# Mutating a nanobody against an S1 motif domain-containing protein

The target was an S1 motif domain-containing protein from Planctomycetota.

Target sequence: MIKGIQEQTGTTIEVEEDGTIYISCLGGDGHLRAREIIESITQPPEVGRIYEQAKVVSVKDFGVFVEIVPGVEGLCHISELSEGYVKNVEDVCKMGDLISVKLILIDDQGRLKLSRKAALIETKKKQKPEEK

Starting nanobody: QVQLQESGGGLVQAGGSLRLSCAASGISGTINYEAWYRQTPGKQRERIAIIIDEEHIIYVDSVKGRFTISRDDAKNTMYLQMNSLIPEDTAVYYCNLDLRRRGEREDFWGRGTQVTVSS

A model of the two together, with the target as the first chain:
């Protein structure tokens, strides 16, 4: 996880034994972007939140398991992958893809239910004038 | 440690019914899904029913309408009610549980129970 953040922001991230995190870069303000990313992933999962660039870590015929933050994953069922009918999961998502998903429910057993469809709908609302 | 034990298999006449049970012990972590598979000699194991969550249960076409998967959370036991059995249902039936534990996803399998449907 730290390696990915370092690559995305052009920073070096060091973690001390006491949990202190040092973020540095050779120039610019990549350290501010890296700090924002680290803070966003250390928050507990929140129903209603959209997780952008969440990684597909398992592809099944009934959906995909998606890692929203390190060590935390949920299921995006095939019915939640797109606004339209999806015949095959592999037509929409592949192992390792980075996708936007909304956390729509945490059930009684602590399972996280994700929706790519809900995330896509919300993106469309931001791109078009609201009439409602 | 997680252990799965199937029971309820046996010999039954065509048109009859059986109820399979899968008792799970040693469960820790979060259950991702639970499923029933079956296998005939020389063929790949086939998933026939799966419970993914409270709203999503999936059957293969060959058993839809005849088989019902269910779960008793208090007993950590999954069931497969098999009605209107036909000789083609003859197979070893396995239960499968996928769970997330210690940050890792792990699959667990029972040893299987034989179902034989005679004509």

Every structure and outcome described here came from computational prediction, and none was measured in a laboratory.

## 1. Arginine 100 to tyrosine

Arg100, in the nanobody's CDR3 (numbered sequentially along the chain), formed a salt bridge with target Glu73 and a hydrogen bond to the backbone of target Gly71. With tyrosine there, predicted binding was essentially unchanged, and the starting design remained the running best. Tyr100 lay against target Gly71, Val72 and Glu73, hydrogen bonding to the backbone of the first two, which may have offset the lost charge pair.

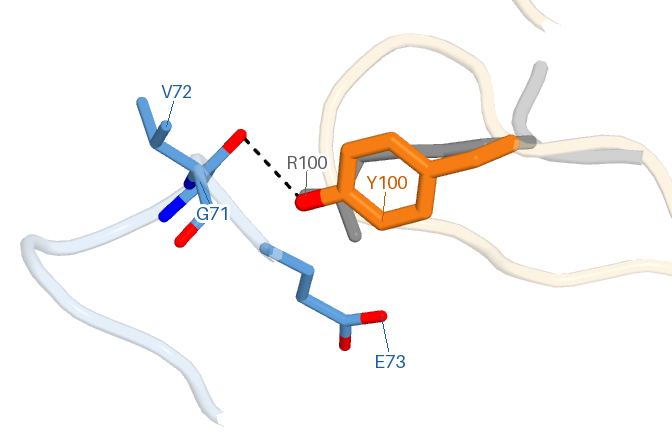
Arginine 100 to tyrosine, with the old side chain in gray, the new one in orange, and target Gly71, Val72 and Glu73 in blue. Only one of the repeated predictions is pictured each time, with dashes for its possible hydrogen bonds; the text follows the consensus of the predictions, so the two can differ.

## 2. Isoleucine 31 to alanine

Ile31 in CDR1 made a backbone hydrogen bond to target Arg111. Trimming it to alanine was predicted to diminish binding. Ala31 only grazed Arg111, suggesting that the branched side chain had helped hold the backbone in position.

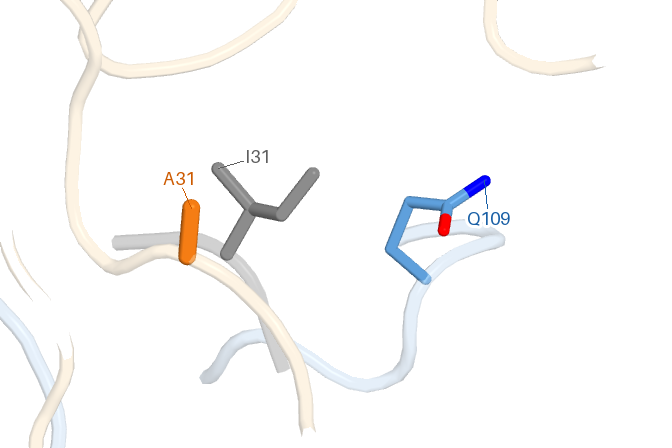
Isoleucine 31 to alanine, shown with target Gln109.

## 3. Tyrosine 33 to serine

Tyr33 in CDR1 rested against target Phe62 and Phe65. Predicted binding was much weaker with serine. No reliable pose emerged, so the new contacts could not be read, but a small polar side chain probably could not cover those two aromatic rings.

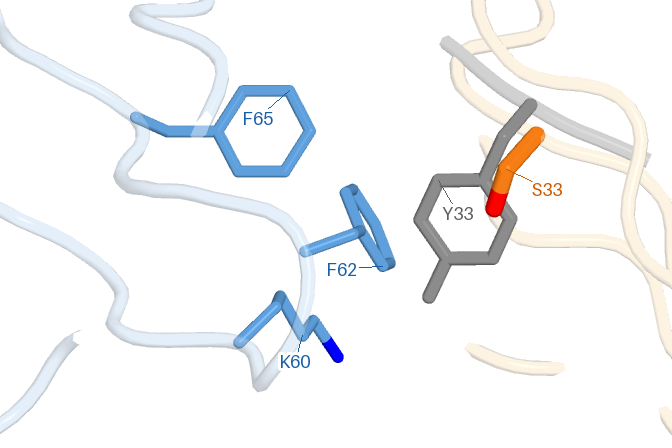
Tyrosine 33 to serine, with target Lys60, Phe62 and Phe65.

## 4. Threonine 30 to isoleucine

Thr30 in CDR1 made only glancing contact with target Gln109 and Arg111. Isoleucine improved predicted binding, and this design became the running best. Ile30 packed against Arg111, plausibly because a larger hydrocarbon side chain suited the nonpolar stretch of the arginine.

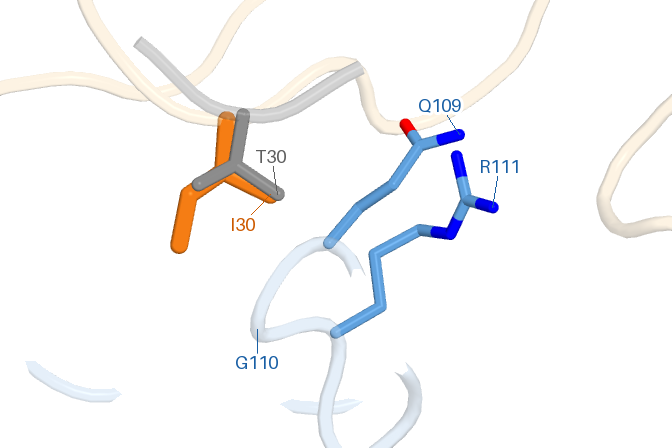
Threonine 30 to isoleucine, beside target Gln109, Gly110 and Arg111.

## 5. Isoleucine 58 to glutamate

Ile58 in CDR2 just reached target Phe62. The mutation to glutamate left predicted binding about the same and was not kept. Glu58 formed a hydrogen bond to target His77, a gain perhaps cancelled by the cost of drawing a carboxylate partly out of water.

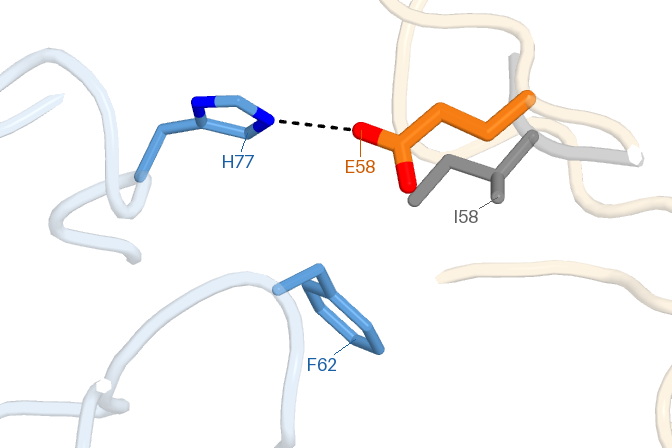
Isoleucine 58 to glutamate, with target Phe62 and His77.

## 6. Arginine 105 to glutamine

In the running best, Arg105 of CDR3 leaned on target Ser58. Glutamine was computed to be neutral, so arginine stayed. Gln105 hydrogen bonded to Ser58, while a salt bridge between binder Glu55 and target Lys113 disappeared. A flexible polar side chain apparently sufficed here, even without a charge.

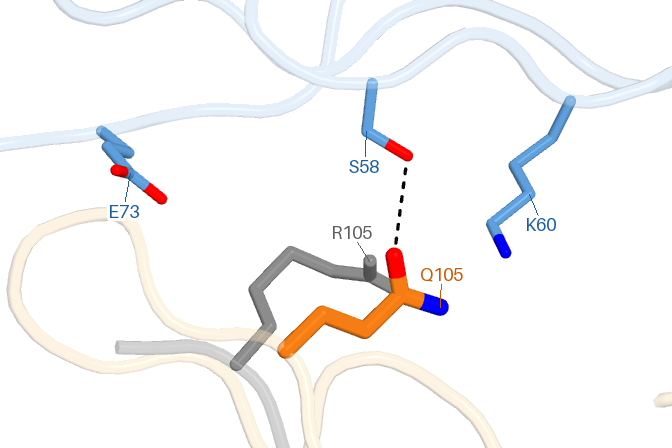
Arginine 105 to glutamine, near target Ser58, Lys60 and Glu73.

## 7. Aspartate 98 to asparagine

Asp98 in CDR3 had no consistent contact with the target. Predicted binding was stronger with asparagine, which joined Ile30 in the running best. Asn98 made no lasting contact either, but binder Ile52 gained a backbone hydrogen bond to target Arg111, and binder Glu55 lost its salt bridge to target Lys113. Removing the charge may have shifted the loops, though the contacts did not establish a cause.

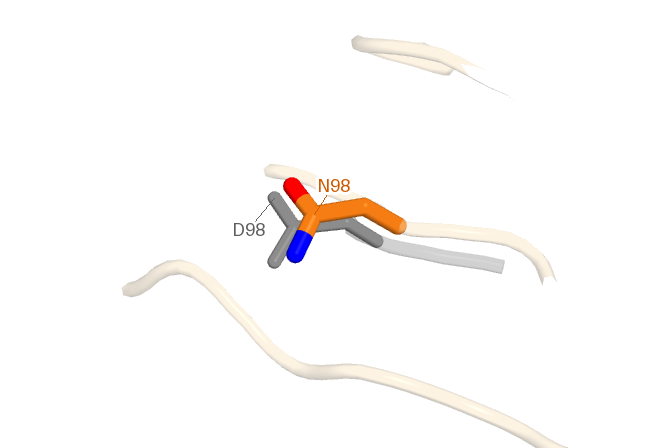
Aspartate 98 to asparagine, with no target residue close enough to draw.

## 8. Glutamate 104 to arginine

Glu104 in CDR3 likewise had no regular partner on the target. Reversing its charge with arginine made no appreciable difference to predicted binding, and the mutation was dropped. Arg104 also stayed out of the interface, which probably explains the tolerance, although binder Ile31 lost its backbone hydrogen bond to target Arg111.

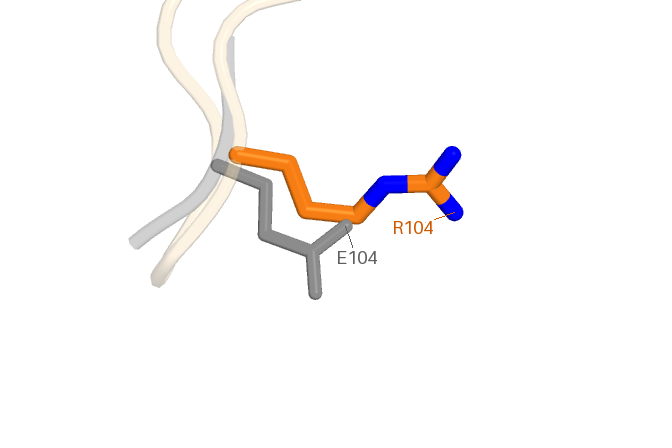
Glutamate 104 to arginine, with no target residue near enough to show.

## 9. Isoleucine 30 to alanine

Ile30, carried forward in CDR1, sat against target Arg111. Cutting it back to alanine sharply reduced predicted binding. Ala30 no longer held any contact with the target. Together with the threonine comparison, this suggested that the position needed enough nonpolar bulk to reach Arg111.

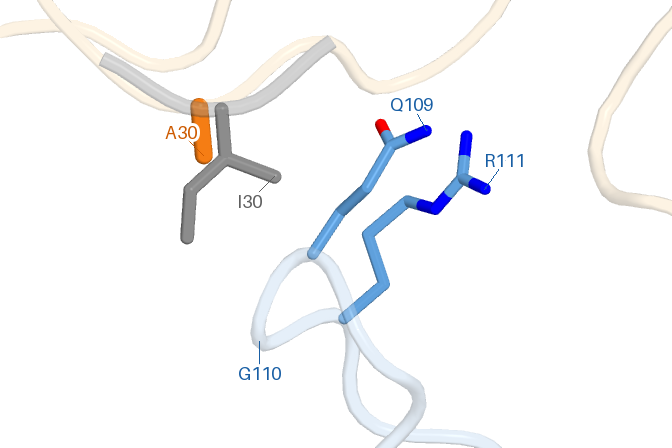
Isoleucine 30 to alanine, beside target Gln109, Gly110 and Arg111.

## 10. Arginine 105 to tyrosine

By now, Arg105 in CDR3 lay along target Val57 and Ser58, hydrogen bonded to the Val57 backbone and formed a salt bridge with target Glu73. Tyrosine was computed to be unfavorable. Its ring settled against target Phe65 and Glu73 without those polar bonds. Since glutamine had been tolerated in an earlier design, losing a flexible hydrogen bond donor may have mattered more than losing the charge.

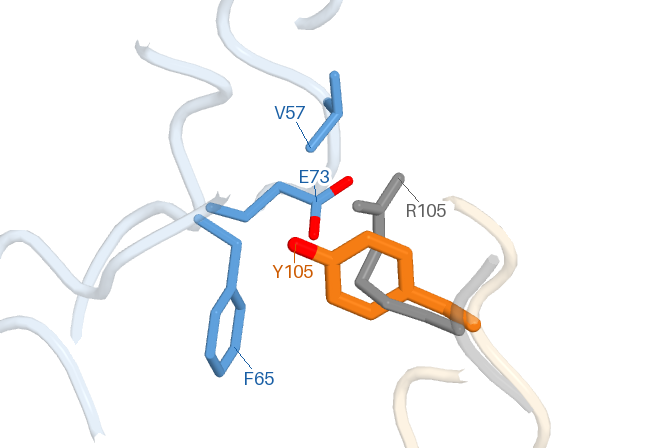
Arginine 105 to tyrosine, with the old binder laid onto the new pose near target Val57, Phe65 and Glu73.

## 11. Isoleucine 50 to lysine

Ile50 in CDR2 made a hydrophobic contact with target Phe62. Lysine was predicted to impair binding severely. The nanobody could not be placed with confidence, and a likely reason was the cost of burying a charged amine against the phenyl ring.

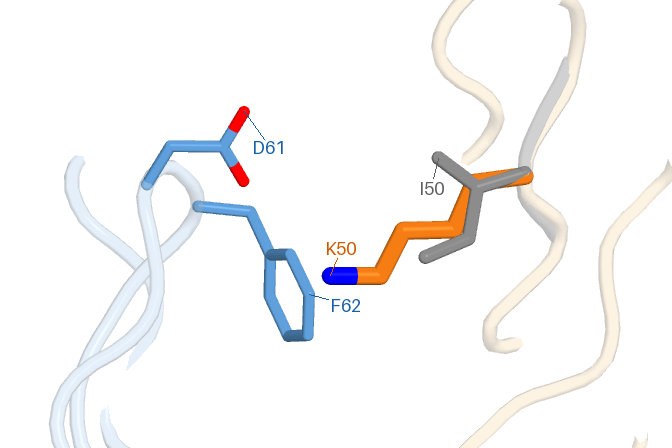
Isoleucine 50 to lysine, with the variant laid onto the earlier design's pose near target Asp61 and Phe62.

## 12. Tyrosine 33 to leucine

Tyr33 in CDR1 now touched target Lys60, Phe62 and Phe65, and hydrogen bonded to the lysine. With leucine, predicted binding was greatly reduced. Leu33 still met both phenylalanines but lost Lys60. Elsewhere, binder Glu54 came close to the like charge of target Asp108, and binder Glu55 regained its salt bridge to target Lys113. Given the serine result too, the site seemed to need tyrosine's aromatic ring, perhaps with its hydroxyl.

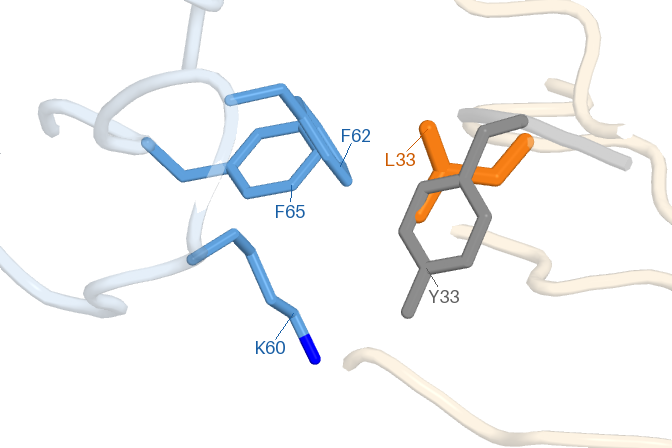
Tyrosine 33 to leucine, with target Lys60, Phe62 and Phe65.

## 13. Arginine 100 to glutamate

Arg100 in CDR3 rested on target Glu73, making a salt bridge to its side chain and a hydrogen bond to its backbone. The mutation to glutamate was computed to be highly unfavorable. Glu100 stayed against Glu73 with neither bond, and the neighboring carboxylates presumably repelled each other.

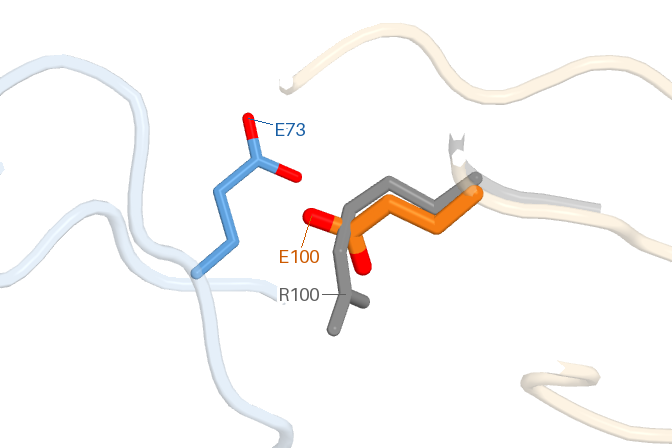
Arginine 100 to glutamate, next to target Glu73.

## 14. Asparagine 32 to threonine

Asn32 in CDR1 packed against target Phe65. Predicted binding was weaker with threonine, so the running best stood. Thr32 still touched Phe65, while binder Arg105 traded its hydrogen bond to the target Val57 backbone for one to target Ser58. These small shifts did not clearly explain the loss.

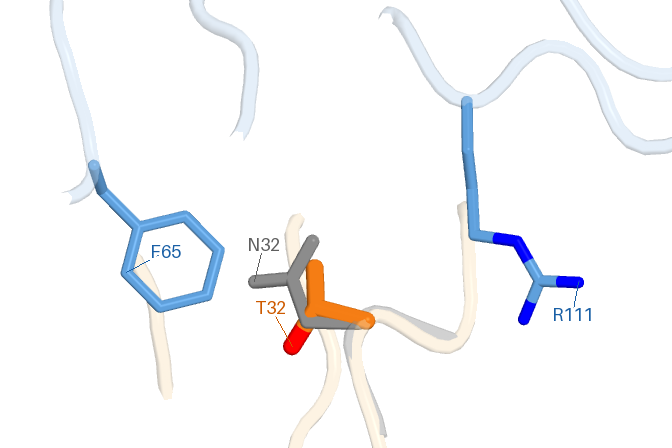
Asparagine 32 to threonine, with the old binder laid onto the new pose near target Phe65 and Arg111.

## 15. Arginine 100 to glycine

Arg100 in CDR3 still held target Glu73 through packing, a salt bridge and a hydrogen bond to its backbone. Glycine was predicted to boost binding, and this design became the running best. Gly100 had no persistent target contact, so direct interactions did not explain the gain. Glycine's backbone freedom may have let CDR3 settle more comfortably. As tyrosine had suggested, the salt bridge appeared dispensable.

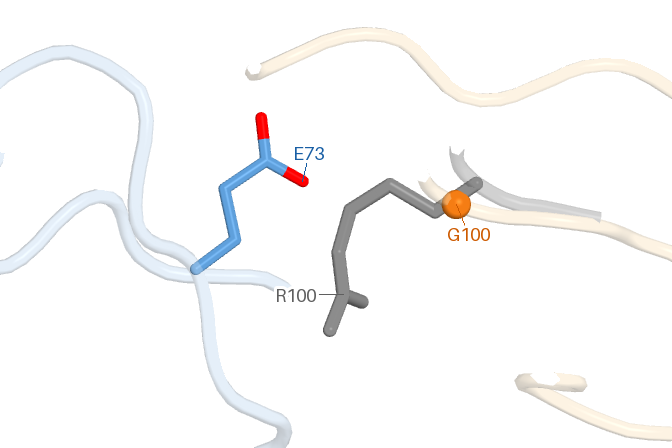
Arginine 100 to glycine, shown with target Glu73.

## The best design

The best design combined threonine 30 to isoleucine, aspartate 98 to asparagine and arginine 100 to glycine. Its predicted binding was much stronger than that of the starting nanobody, and its interface was modelled with moderate confidence.

Final sequence: QVQLQESGGGLVQAGGSLRLSCAASGISGIINYEAWYRQTPGKQRERIAIIIDEEHIIYVDSVKGRFTISRDDAKNTMYLQMNSLIPEDTAVYYCNLNLGRRGEREDFWGRGTQVTVSS

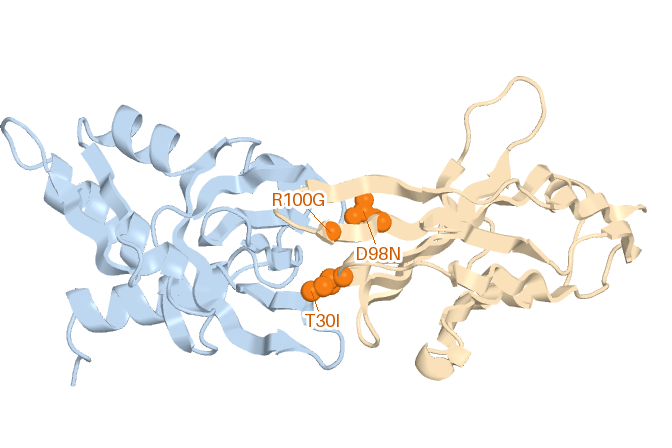
The whole final complex, with the target in pale blue, the binder in pale orange and the side chains that differ from the start as orange spheres.

## What this target wants from a binder

The predictions favored covering target Phe62 and Phe65 with aromatic and hydrophobic side chains. Binder Tyr33 met both rings, Ile50 and Ile52 lay on Phe62, and Asn32, preferred over threonine, flanked Phe65. Near target Arg111, they favored isoleucine at binder positions 30 and 31, the first for packing and the second probably for backbone support.

Polar contacts completed the interface. Binder position 105 suited a flexible donor, arginine or glutamine, near target Ser58. Binder Arg47 and Asp53 formed salt bridges with target Asp61 and Lys113 respectively, though neither was tested by mutation. In CDR3, the predictions preferred neutral Asn98 and Gly100, even without direct contacts.

They disfavored shrinking binder residue 30 or 31 to alanine, removing the ring at 33, placing lysine at 50 or tyrosine at 105, and setting a negative charge at 100 beside target Glu73.